Nanobody design against a Serratia DUF2913 family protein

The target is a DUF2913 family protein from Serratia, possibly one domain of it: MRFPGKHHLSAQPSGVLRPGSTGHDGIAGTPYAENLFLIRWLAIAQKQKRFPRSVAIDIQWLLDRGRKHGPAGHLRQHLEYLWRSCSGNLAAQSDLFRLTYASETLKDQGWDNYVLDAKEWKSGIVPTPSQHNGFYVEKTALNAAFAQDGRHLHAVTFRVVGDADRFMHVMAEYGLCTRRQGSTSACHTIALEPA

The starting nanobody, numbered sequentially along its chain like the target: QVQLQESGGGLVQAGGSLRLSCAAAGRTSSIYFMGWFRQAPGKEREFVGTMDWEEGTTYYADSVKGRFIISRDNAKNTVYLQMNSLKPEDTAVYYCAANTRPGAIASFYNYWGQGTQVTVSS

Structure prediction before any mutation:
């Protein structure tokens, strides 16, 4: 069984595995501090039910190892391997899974993501991103664009504020096809198209 | 690789017990988990339980917790599944599986036995 859905991708470890070299989490880069950070992150995410049930035992096993062995439990290595095993065969993942993963990668790079309702979308308003970059999609169009199994059926339009080239590059890294439709003074309009 | 052979299946009355064995051969030093899965007719294969091979810690599906016990012979590359308080719904083909990667659940297991039938009569 593959890892499905937003809950898995919203809890993906890629952003977690990088904070040890930055000040974002406040923890120093020592092996002991990294292990403690990963235990805390996993435990909070488990309590908040961010992981699908299909990996619940893997998450508990990681917690058990980190608590029992400290850095010698190699928590980062095992967590990276679990993540790669779930997403490493990109061609076998659904189109929706790849979009969700690309979206999380953009958010890790400081992008804001907005899913707008029909009224908000029709108004033409593009909420100002907290930094320079944001991407926006209409909820009904997004849901209608993908089959129940996650296969991409119909083009869906994104509005993009900021570095549109970066947006398209990240989408392409996950095997997604995008095309510029145009731009206004407020945003770029970029279509996500079925392959 | 790793070769796995199950044994010990059979017919048992409800409430009874049965012990399955799984002998592992080949490159067994790379095993992270040895575990058990089952498949009833017309159903998807489901996880039963697994053992962290290095630590000996066991993990079980909720449906068998408290009734099934995974153990191993430290001198042999053999894992056991002791099945107690058996119910008709435990009827299935039972598979031994090994994983040489650090994933504890079915999607990560890369070596499988051929299966042994367990039938629980009411």
């Amino acid at each position: 069984m593959r890892f499905p859905g937003k809950h898995h991708l919203s809890a993906q470890p890629s952003g977690v595995l990088r904070p040890g070299s930055t000040g974002h989490d406040g923890i120093a880069g020592t092996p002991y501090a990294e292990n403690l950070f990963l235990i805390r992150w996993l435990a909070i995410a488990q309590k908040q039910k961010r992981f699908p049930r299909s990996v619940a035992i893997d998450i508990q096993w990681l917690l058990d190892r980190g608590r029992k062995h400290g850095p010698a439990g190699h928590l980062r290595q095992h967590l990276e391997y679990l993540w790669r095993s779930c997403s490493g065969n990109l061609a076998a993942q659904s189109d929706l899974f790849r979009l969700t993963y690309a979206s999380e990668t953009l958010k890790d790079q400081g992008w804001d993501n907005y899913v707008l309702d029909a009224k908000e979308w029709k108004s033409g308003i593009v909420p100002t991103p907290s930094q320079h970059n944001g991407f926006y999609v209409e909820k009904t169009a997004l849901n209608a664009a993908f089959a129940q199994d996650g296969r991409h059926l119909h083009a869906v339009t994104f509005r993009v504020v900021g570095d549109a080239d970066r947006f398209m590059h990240v989408m392409a890294e996950y095997g997604l096809c995008t095309r510029r439709q145009g731009s206004t003074s407020a945003c770029h309009t970029i279509a996500l198209e079925p392959a | 690789q790793v070769q796995l052979q199950e044994s010990g299946g059979g017919l048992v009355q409800a409430g009874g017990s049965l012990r399955l064995s799984c002998a592992a051969a080949g490159r067994t030093s790379s095993i992270y988990f040895m575990g058990w899965f089952r498949q009833a007719p017309g159903k998807e294969r489901e996880f039963v339980g697994t053992m962290d091979w290095e630590e000996g810690t066991t993990y079980y599906a909720d449906s068998v917790k408290g009734r099934f016990i995974i153990s191993r012979d430290n001198a042999k590359n053999t894992v056991y599944l002791q099945m107690n308080s058996l119910k008709p719904e435990d009827t299935a083909v039972y598979y031994c599986a090994a994983n040489t990667r650090p994933g504890a659940i079915a999607s990560f297991y890369n070596y499988w036995g051929q299966g042994t039938q367990v039938t629980v009569s009411s």

All structures and binding outcomes here are predictions, with no affinity measurements behind them.

The first trial is D52G+E54I+I105M+S107Y, two swaps in CDR2 and two in CDR3. The starting nanobody is the parent sequence for now, and it has no reliable docking position, so the old residues have no known partners. Swapped in together, these changes are predicted to impair binding. The variant's placement is also uncertain, leaving no contacts to explain why.

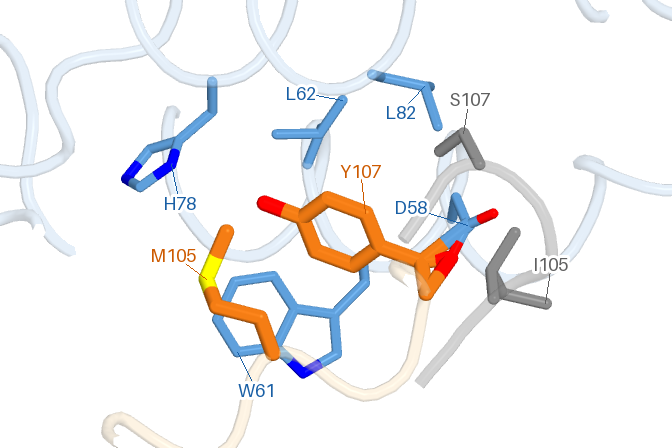
I105M and S107Y in orange, with the old binder laid onto the new pose and its side chains in gray, beside target D58, W61 and L82 in blue. Each close-up shows one of several predicted models, with close polar atoms joined by dashes; the description keeps to bonds found in a majority of the models.

Next, Y32L replaces a CDR1 tyrosine with no assignable contacts. The variant is expected to bind on par with the parent sequence. L32 forms no lasting contact with the target, and the swap is dropped.

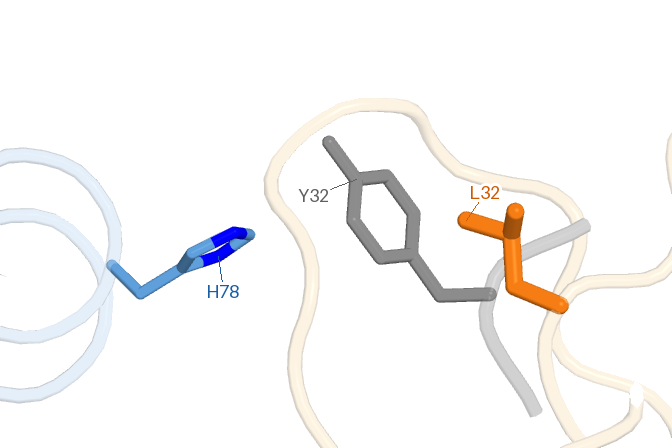
Y32L with target H78.

Y59V+G103S+I105L+F108S changes one CDR2 and three CDR3 residues, again with no known partners. In the model it looks like a worse binder than the parent sequence. It removes two aromatic rings, but without a dependable pose no single swap can be blamed.

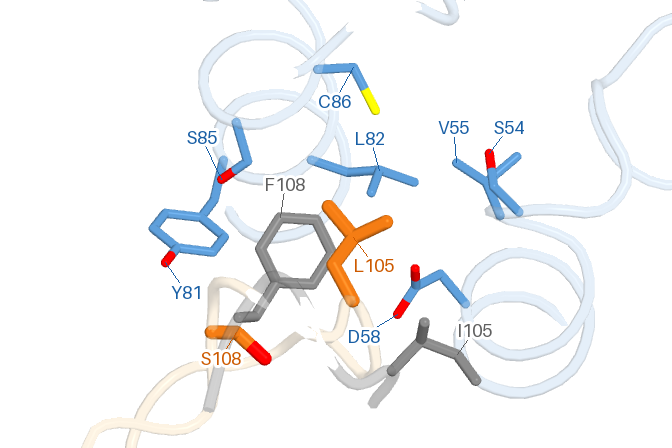
I105L and F108S with target V55, D58, Y81, L82 and S85.

F33D turns a CDR1 phenylalanine, so far unplaced, into a small acid. Introduced into the parent sequence, it is predicted to weaken binding. No clear pose emerges, so a preference for a hydrophobic residue here is only a guess.

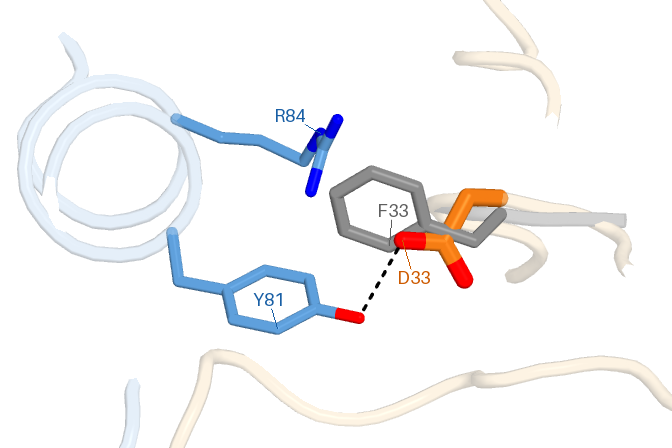
F33D with target Y81 and R84, the old binder laid onto the new pose.

Y32P gives the unplaced CDR1 tyrosine's position to proline. This variant is expected to bind about as well as the parent sequence, which stays. The docking remains unresolved, and position 32 seems indifferent at this stage.

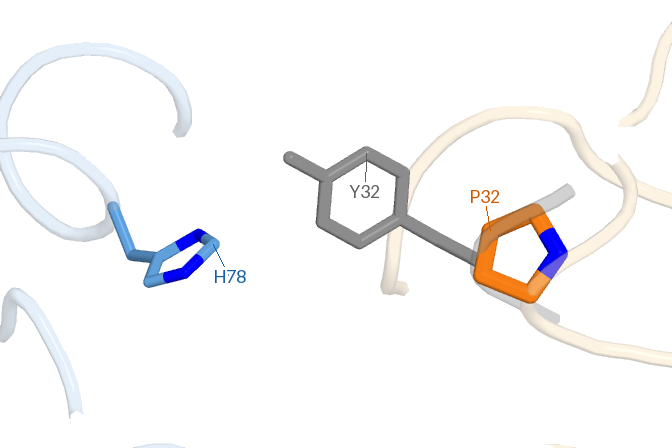
Y32P with target H78.

N110R replaces an asparagine late in CDR3, also without known contacts. It looks like a better binder in the prediction and becomes the parent sequence. The nanobody now has a defined pose, in which R110 forms a salt bridge with target D108. The long, positive side chain may help settle the loop by reaching that acid.

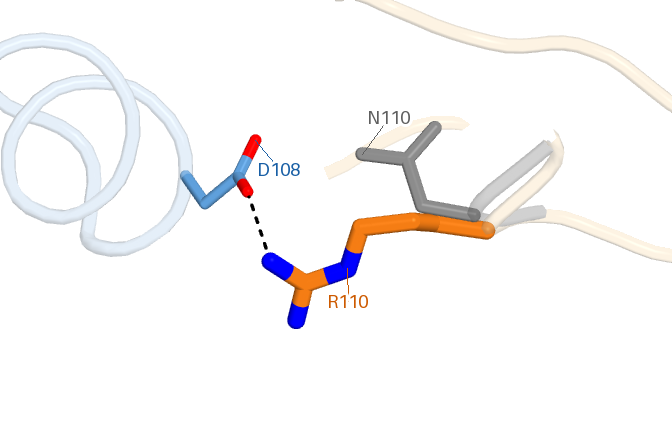
N110R with target D108, the old binder laid onto the new pose.

The next trial is F33L+T57N+T100K+I105T. In the parent sequence, F33 rests on target W61, T57 in CDR2 grazes target D64, and T100 in CDR3 hydrogen-bonds to target D108. I105 sits against target V55 and L82, with its backbone bonded to target D58. Together the swaps are predicted to impair binding, and the defined pose is lost. A small polar threonine probably suits the greasy V55/L82 patch poorly, though any of the four could contribute.

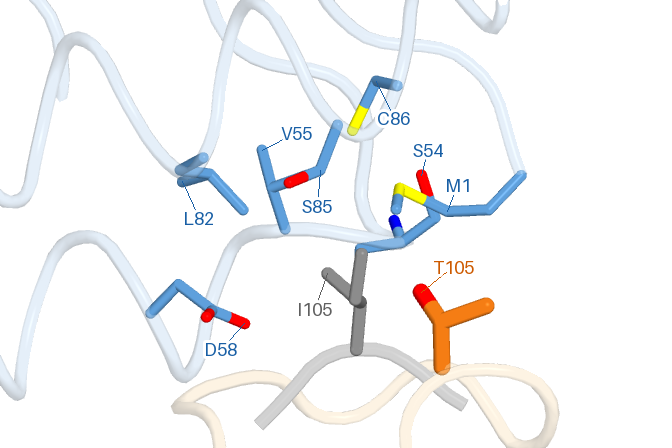
I105T with target V55, D58 and L82, the variant laid onto the earlier design's pose.

I105L alone changes the shape of the side chain lying on target V55 and L82. The variant is predicted to bind more strongly than the parent sequence, and it is carried forward. L105 keeps those contacts and the backbone bond to target D58, and adds packing against target D58 and C86. Leucine branches farther from the backbone than isoleucine, which probably fills this patch better. The same swap was part of an earlier losing set, so a group's result can hide a useful member.

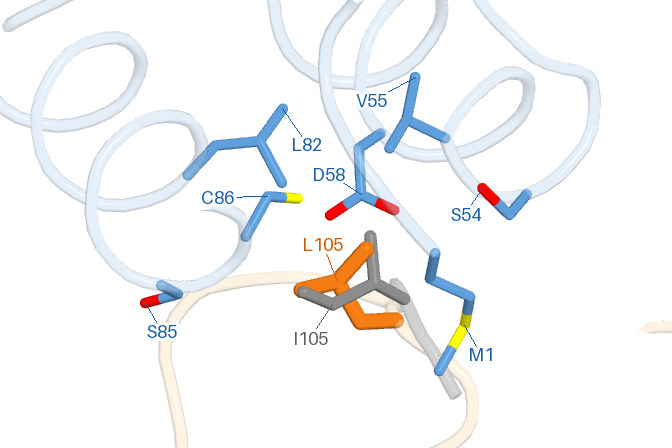
I105L with target V55, D58, L82 and C86.

F108M replaces the CDR3 ring that lies against target Y81 and S85. The modelled variant looks like a worse binder than the parent sequence. M108 touches target Y81 and L82, and the pose shifts. Binder E54 gains a salt bridge to target R65, and binder R101 and P102 settle on target Y81 and W61 respectively, while binder Y59 stops packing on target D64. With so much gained, the contacts do not readily explain the decline.

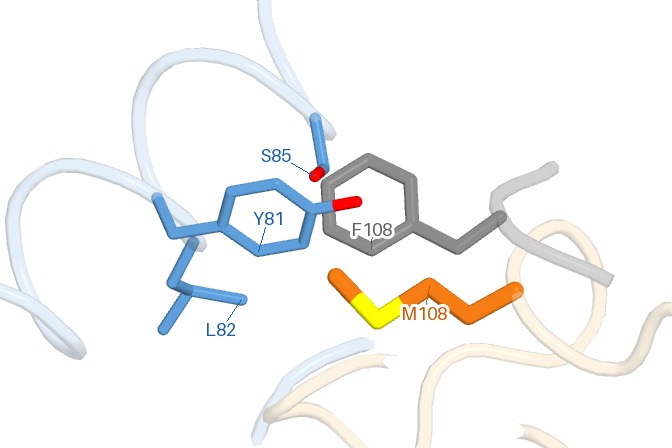
F108M with target Y81, L82 and S85.

S107P alters a CDR3 serine that has no persistent target contact. Swapped into the parent sequence, it is predicted to impair binding severely, and the nanobody no longer docks reliably. Proline restricts the backbone and lacks an amide hydrogen, so it may distort the loop that presents L105.

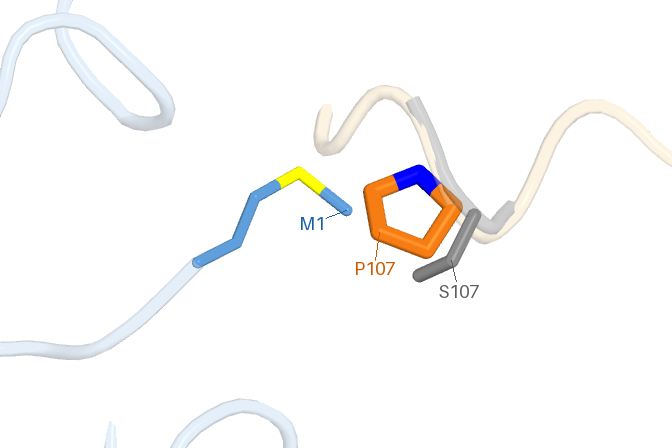
S107P with target M1, the variant laid onto the earlier design's pose.

Then comes M34V+N99T+R101G+G103T. M34 in CDR1 and N99 in CDR3 make no steady target contacts. Binder R101 hydrogen-bonds to target Y101 and pairs with target D108, while G103 only brushes target D58 and W61. The variant is expected to bind more strongly, and all four swaps enter the parent sequence.

V34 and T99 still hold no contact, and G101 just grazes target Y81, but T103 hydrogen-bonds to target D58 and packs on Y81. The pose shifts, bringing binder P102 onto target W61, while L105 loses its packing on target D58 and F108 leaves target Y81. Threonine's hydroxyl and methyl suit an acid next to an aromatic ring, making it a plausible contributor, though this trial does not isolate it.

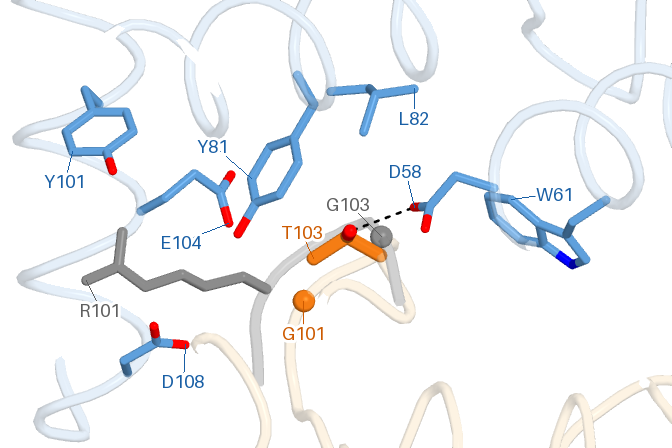
R101G and G103T with target D58, W61, Y81, Y101 and D108.

F33L+G101R+L105Y+R110S follows. Beforehand, F33 lies on target W61, G101 skims target Y81, and L105 contacts target V55, L82 and S85. R110 no longer has a steady partner. This combination looks like a far worse binder than the parent sequence in the model.

L33 still touches target W61, R101 bonds to and packs on target Y81, and S110 has no lasting contact. Y105 keeps the backbone bond to target D58 but trades the hydrophobic patch for target S54. As the pose shifts, binder Y32, D52 and E55 gain contacts with target W61, R65 and K68 respectively, and P102 leaves W61. Tyrosine may be too bulky for the leucine's site, but the other swaps remain suspects.

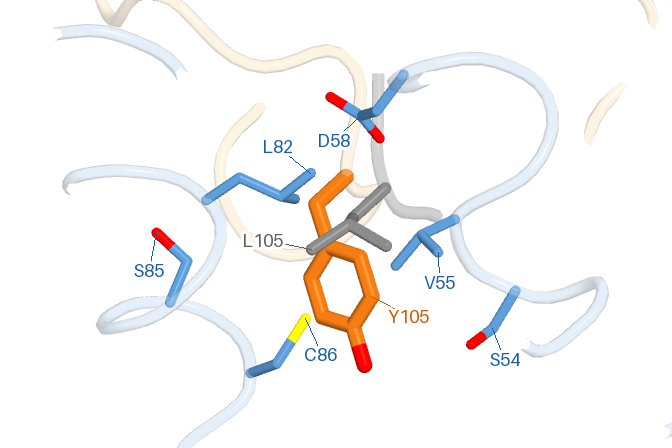
L105Y with target S54, V55, D58 and L82.

P102L+F108M changes a CDR3 proline nestled among target W61, H78 and Y81, along with the phenylalanine on target S85. Placed in the parent sequence, the pair is predicted to impair binding heavily, and no trustworthy pose remains. Proline probably both shapes the loop and fits those rings. However, F108M was already unfavorable alone in an earlier background, so the blame may be shared.

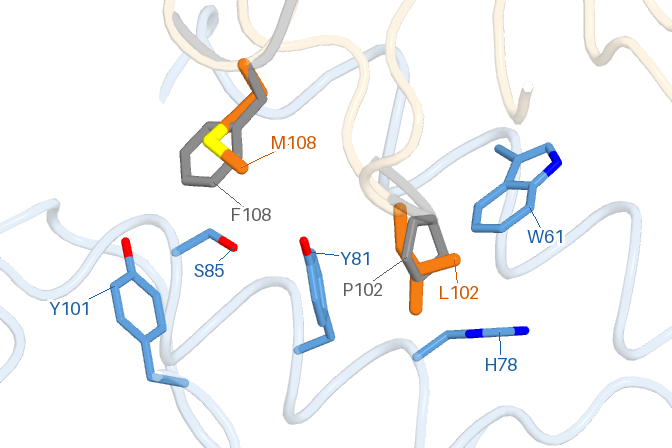
P102L and F108M with target W61, H78, Y81 and S85, the variant laid onto the earlier design's pose.

T103S removes one methyl group from the residue that bonds to target D58 and leans on target Y81. The variant is predicted to bind more weakly than the parent sequence. S103 keeps the hydrogen bond but loses the packing. Binder Y32 and F108 gain contacts with target W61 and Y81 respectively, evidently without compensating. This suggests that the methyl contributes something the hydroxyl alone cannot.

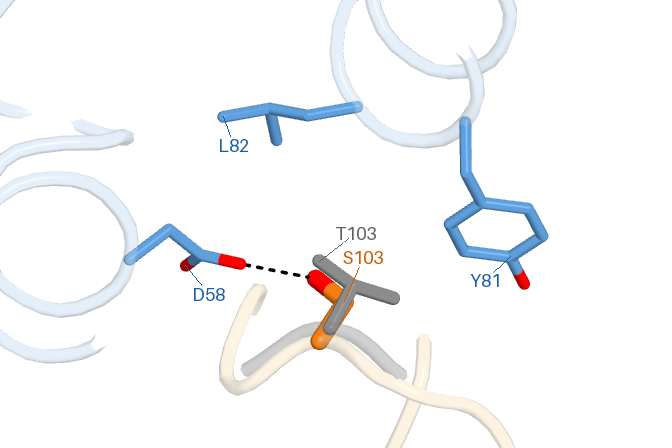
T103S with target D58, Y81 and L82.

E55D shortens a CDR2 acid that forms a salt bridge with target K68 and both bonds to and packs on target H69. By prediction it looks like neither a better nor a worse binder, so the parent sequence stays. D55 keeps the salt bridge and loses H69, while binder D52 pairs with target R65 and T57 bonds to target K68. These gains may offset the shorter reach.

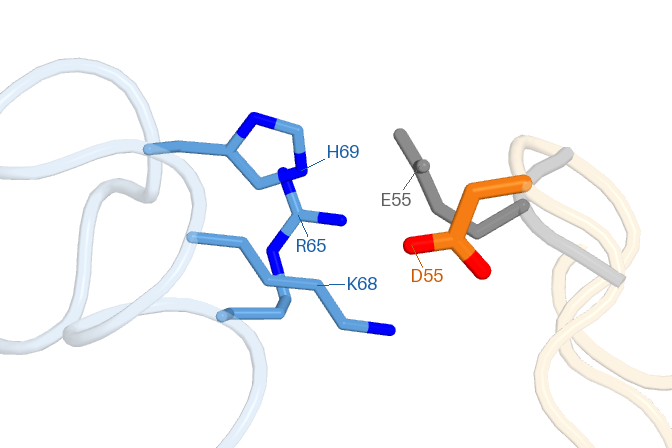
E55D with target R65, K68 and H69.

G101R+F108A restores arginine where glycine grazes target Y81 and trims away the ring resting on target S85. Swapped into the parent sequence, the pair is predicted to boost binding, and both are kept. R101 now hydrogen-bonds to target Y81 and lies against it, instead of reaching for target D108 as it once did. A108 has no steady contact. Binder Y32 gains target W61, while P102 loses it. The arginine's grip is a plausible reason, but it also appeared in a losing combination, and removing the ring at 108 may matter too.

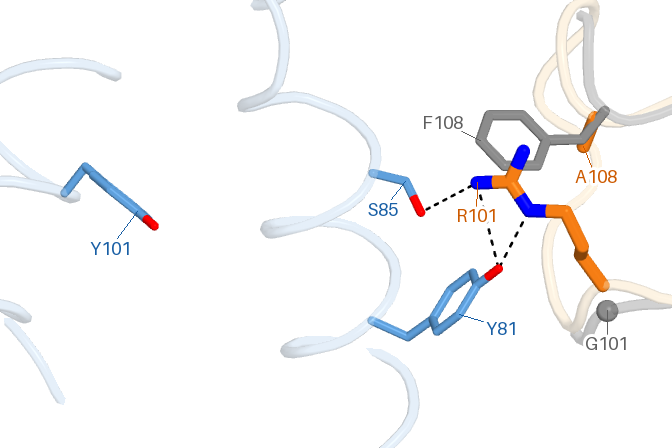
G101R and F108A with target Y81, S85 and Y101.

In F33L+T103N+L105F+S107D, the outgoing F33 rests on target W61, T103 engages target D58 and Y81, L105 covers target V55, L82 and C86, and S107 has no regular partner. The variant is expected to bind far more weakly than the parent sequence. It cannot be placed with confidence. Losing threonine's methyl and forcing a ring into the leucine's site are both possible causes, but the four swaps cannot be separated.

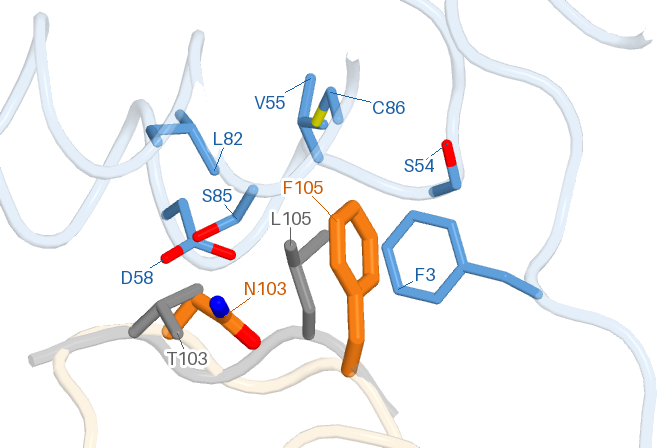
L105F and T103N with target V55, D58, L82 and C86, the variant laid onto the earlier design's pose.

The best design overall is the one produced by G101R+F108A, which differs from the start by M34V+N99T+G103T+I105L+F108A+N110R. It is predicted to bind far better than the starting nanobody, although the modelled interface is only moderately certain.

Its sequence is: QVQLQESGGGLVQAGGSLRLSCAAAGRTSSIYFVGWFRQAPGKEREFVGTMDWEEGTTYYADSVKGRFIISRDNAKNTVYLQMNSLKPEDTAVYYCAATTRPTALASAYRYWGQGTQVTVSS

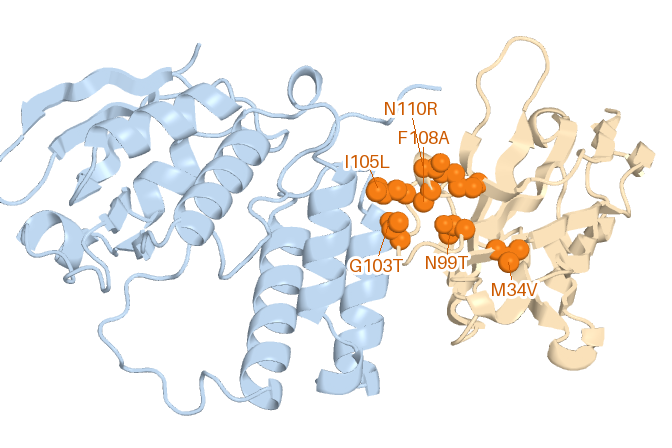
The whole final complex, with the target in pale blue, the binder in pale orange and the side chains that differ from the start as orange spheres.

For this target, the predictions favor a binder whose CDR3 lies against a mostly helical surface around target D58, Y81 and L82. The clearest preferences are leucine at binder 105, filling the patch of target V55, L82 and C86, and threonine at 103, bonding to target D58 while packing on Y81. The backbones of binder A104 and L105 also bond to that aspartate. Binder P102 against target H78 and Y81, and R101 on Y81, complete this stretch, with less direct evidence for each.

Around it, the model places aromatics on exposed hydrophobic residues: binder Y32, F33 and Y59 on target W61, and framework F47 along with Y59 on target I57. Binder D52 bonds to target W61 and Y59 to target D64. Acids at binder 54 and 55 meet target R65 and K68, and either glutamate or aspartate serves at 55. R110 helped early, but its salt bridge does not persist in the final pose.

The predictions argue against proline at binder 107, serine at 103 and methionine at 108, although alanine at 108 is accepted alongside R101. Aromatic or polar residues at 105 and replacement of P102 also look risky, but were tested only in combinations, and every variant that gave up F33 was predicted to bind more weakly.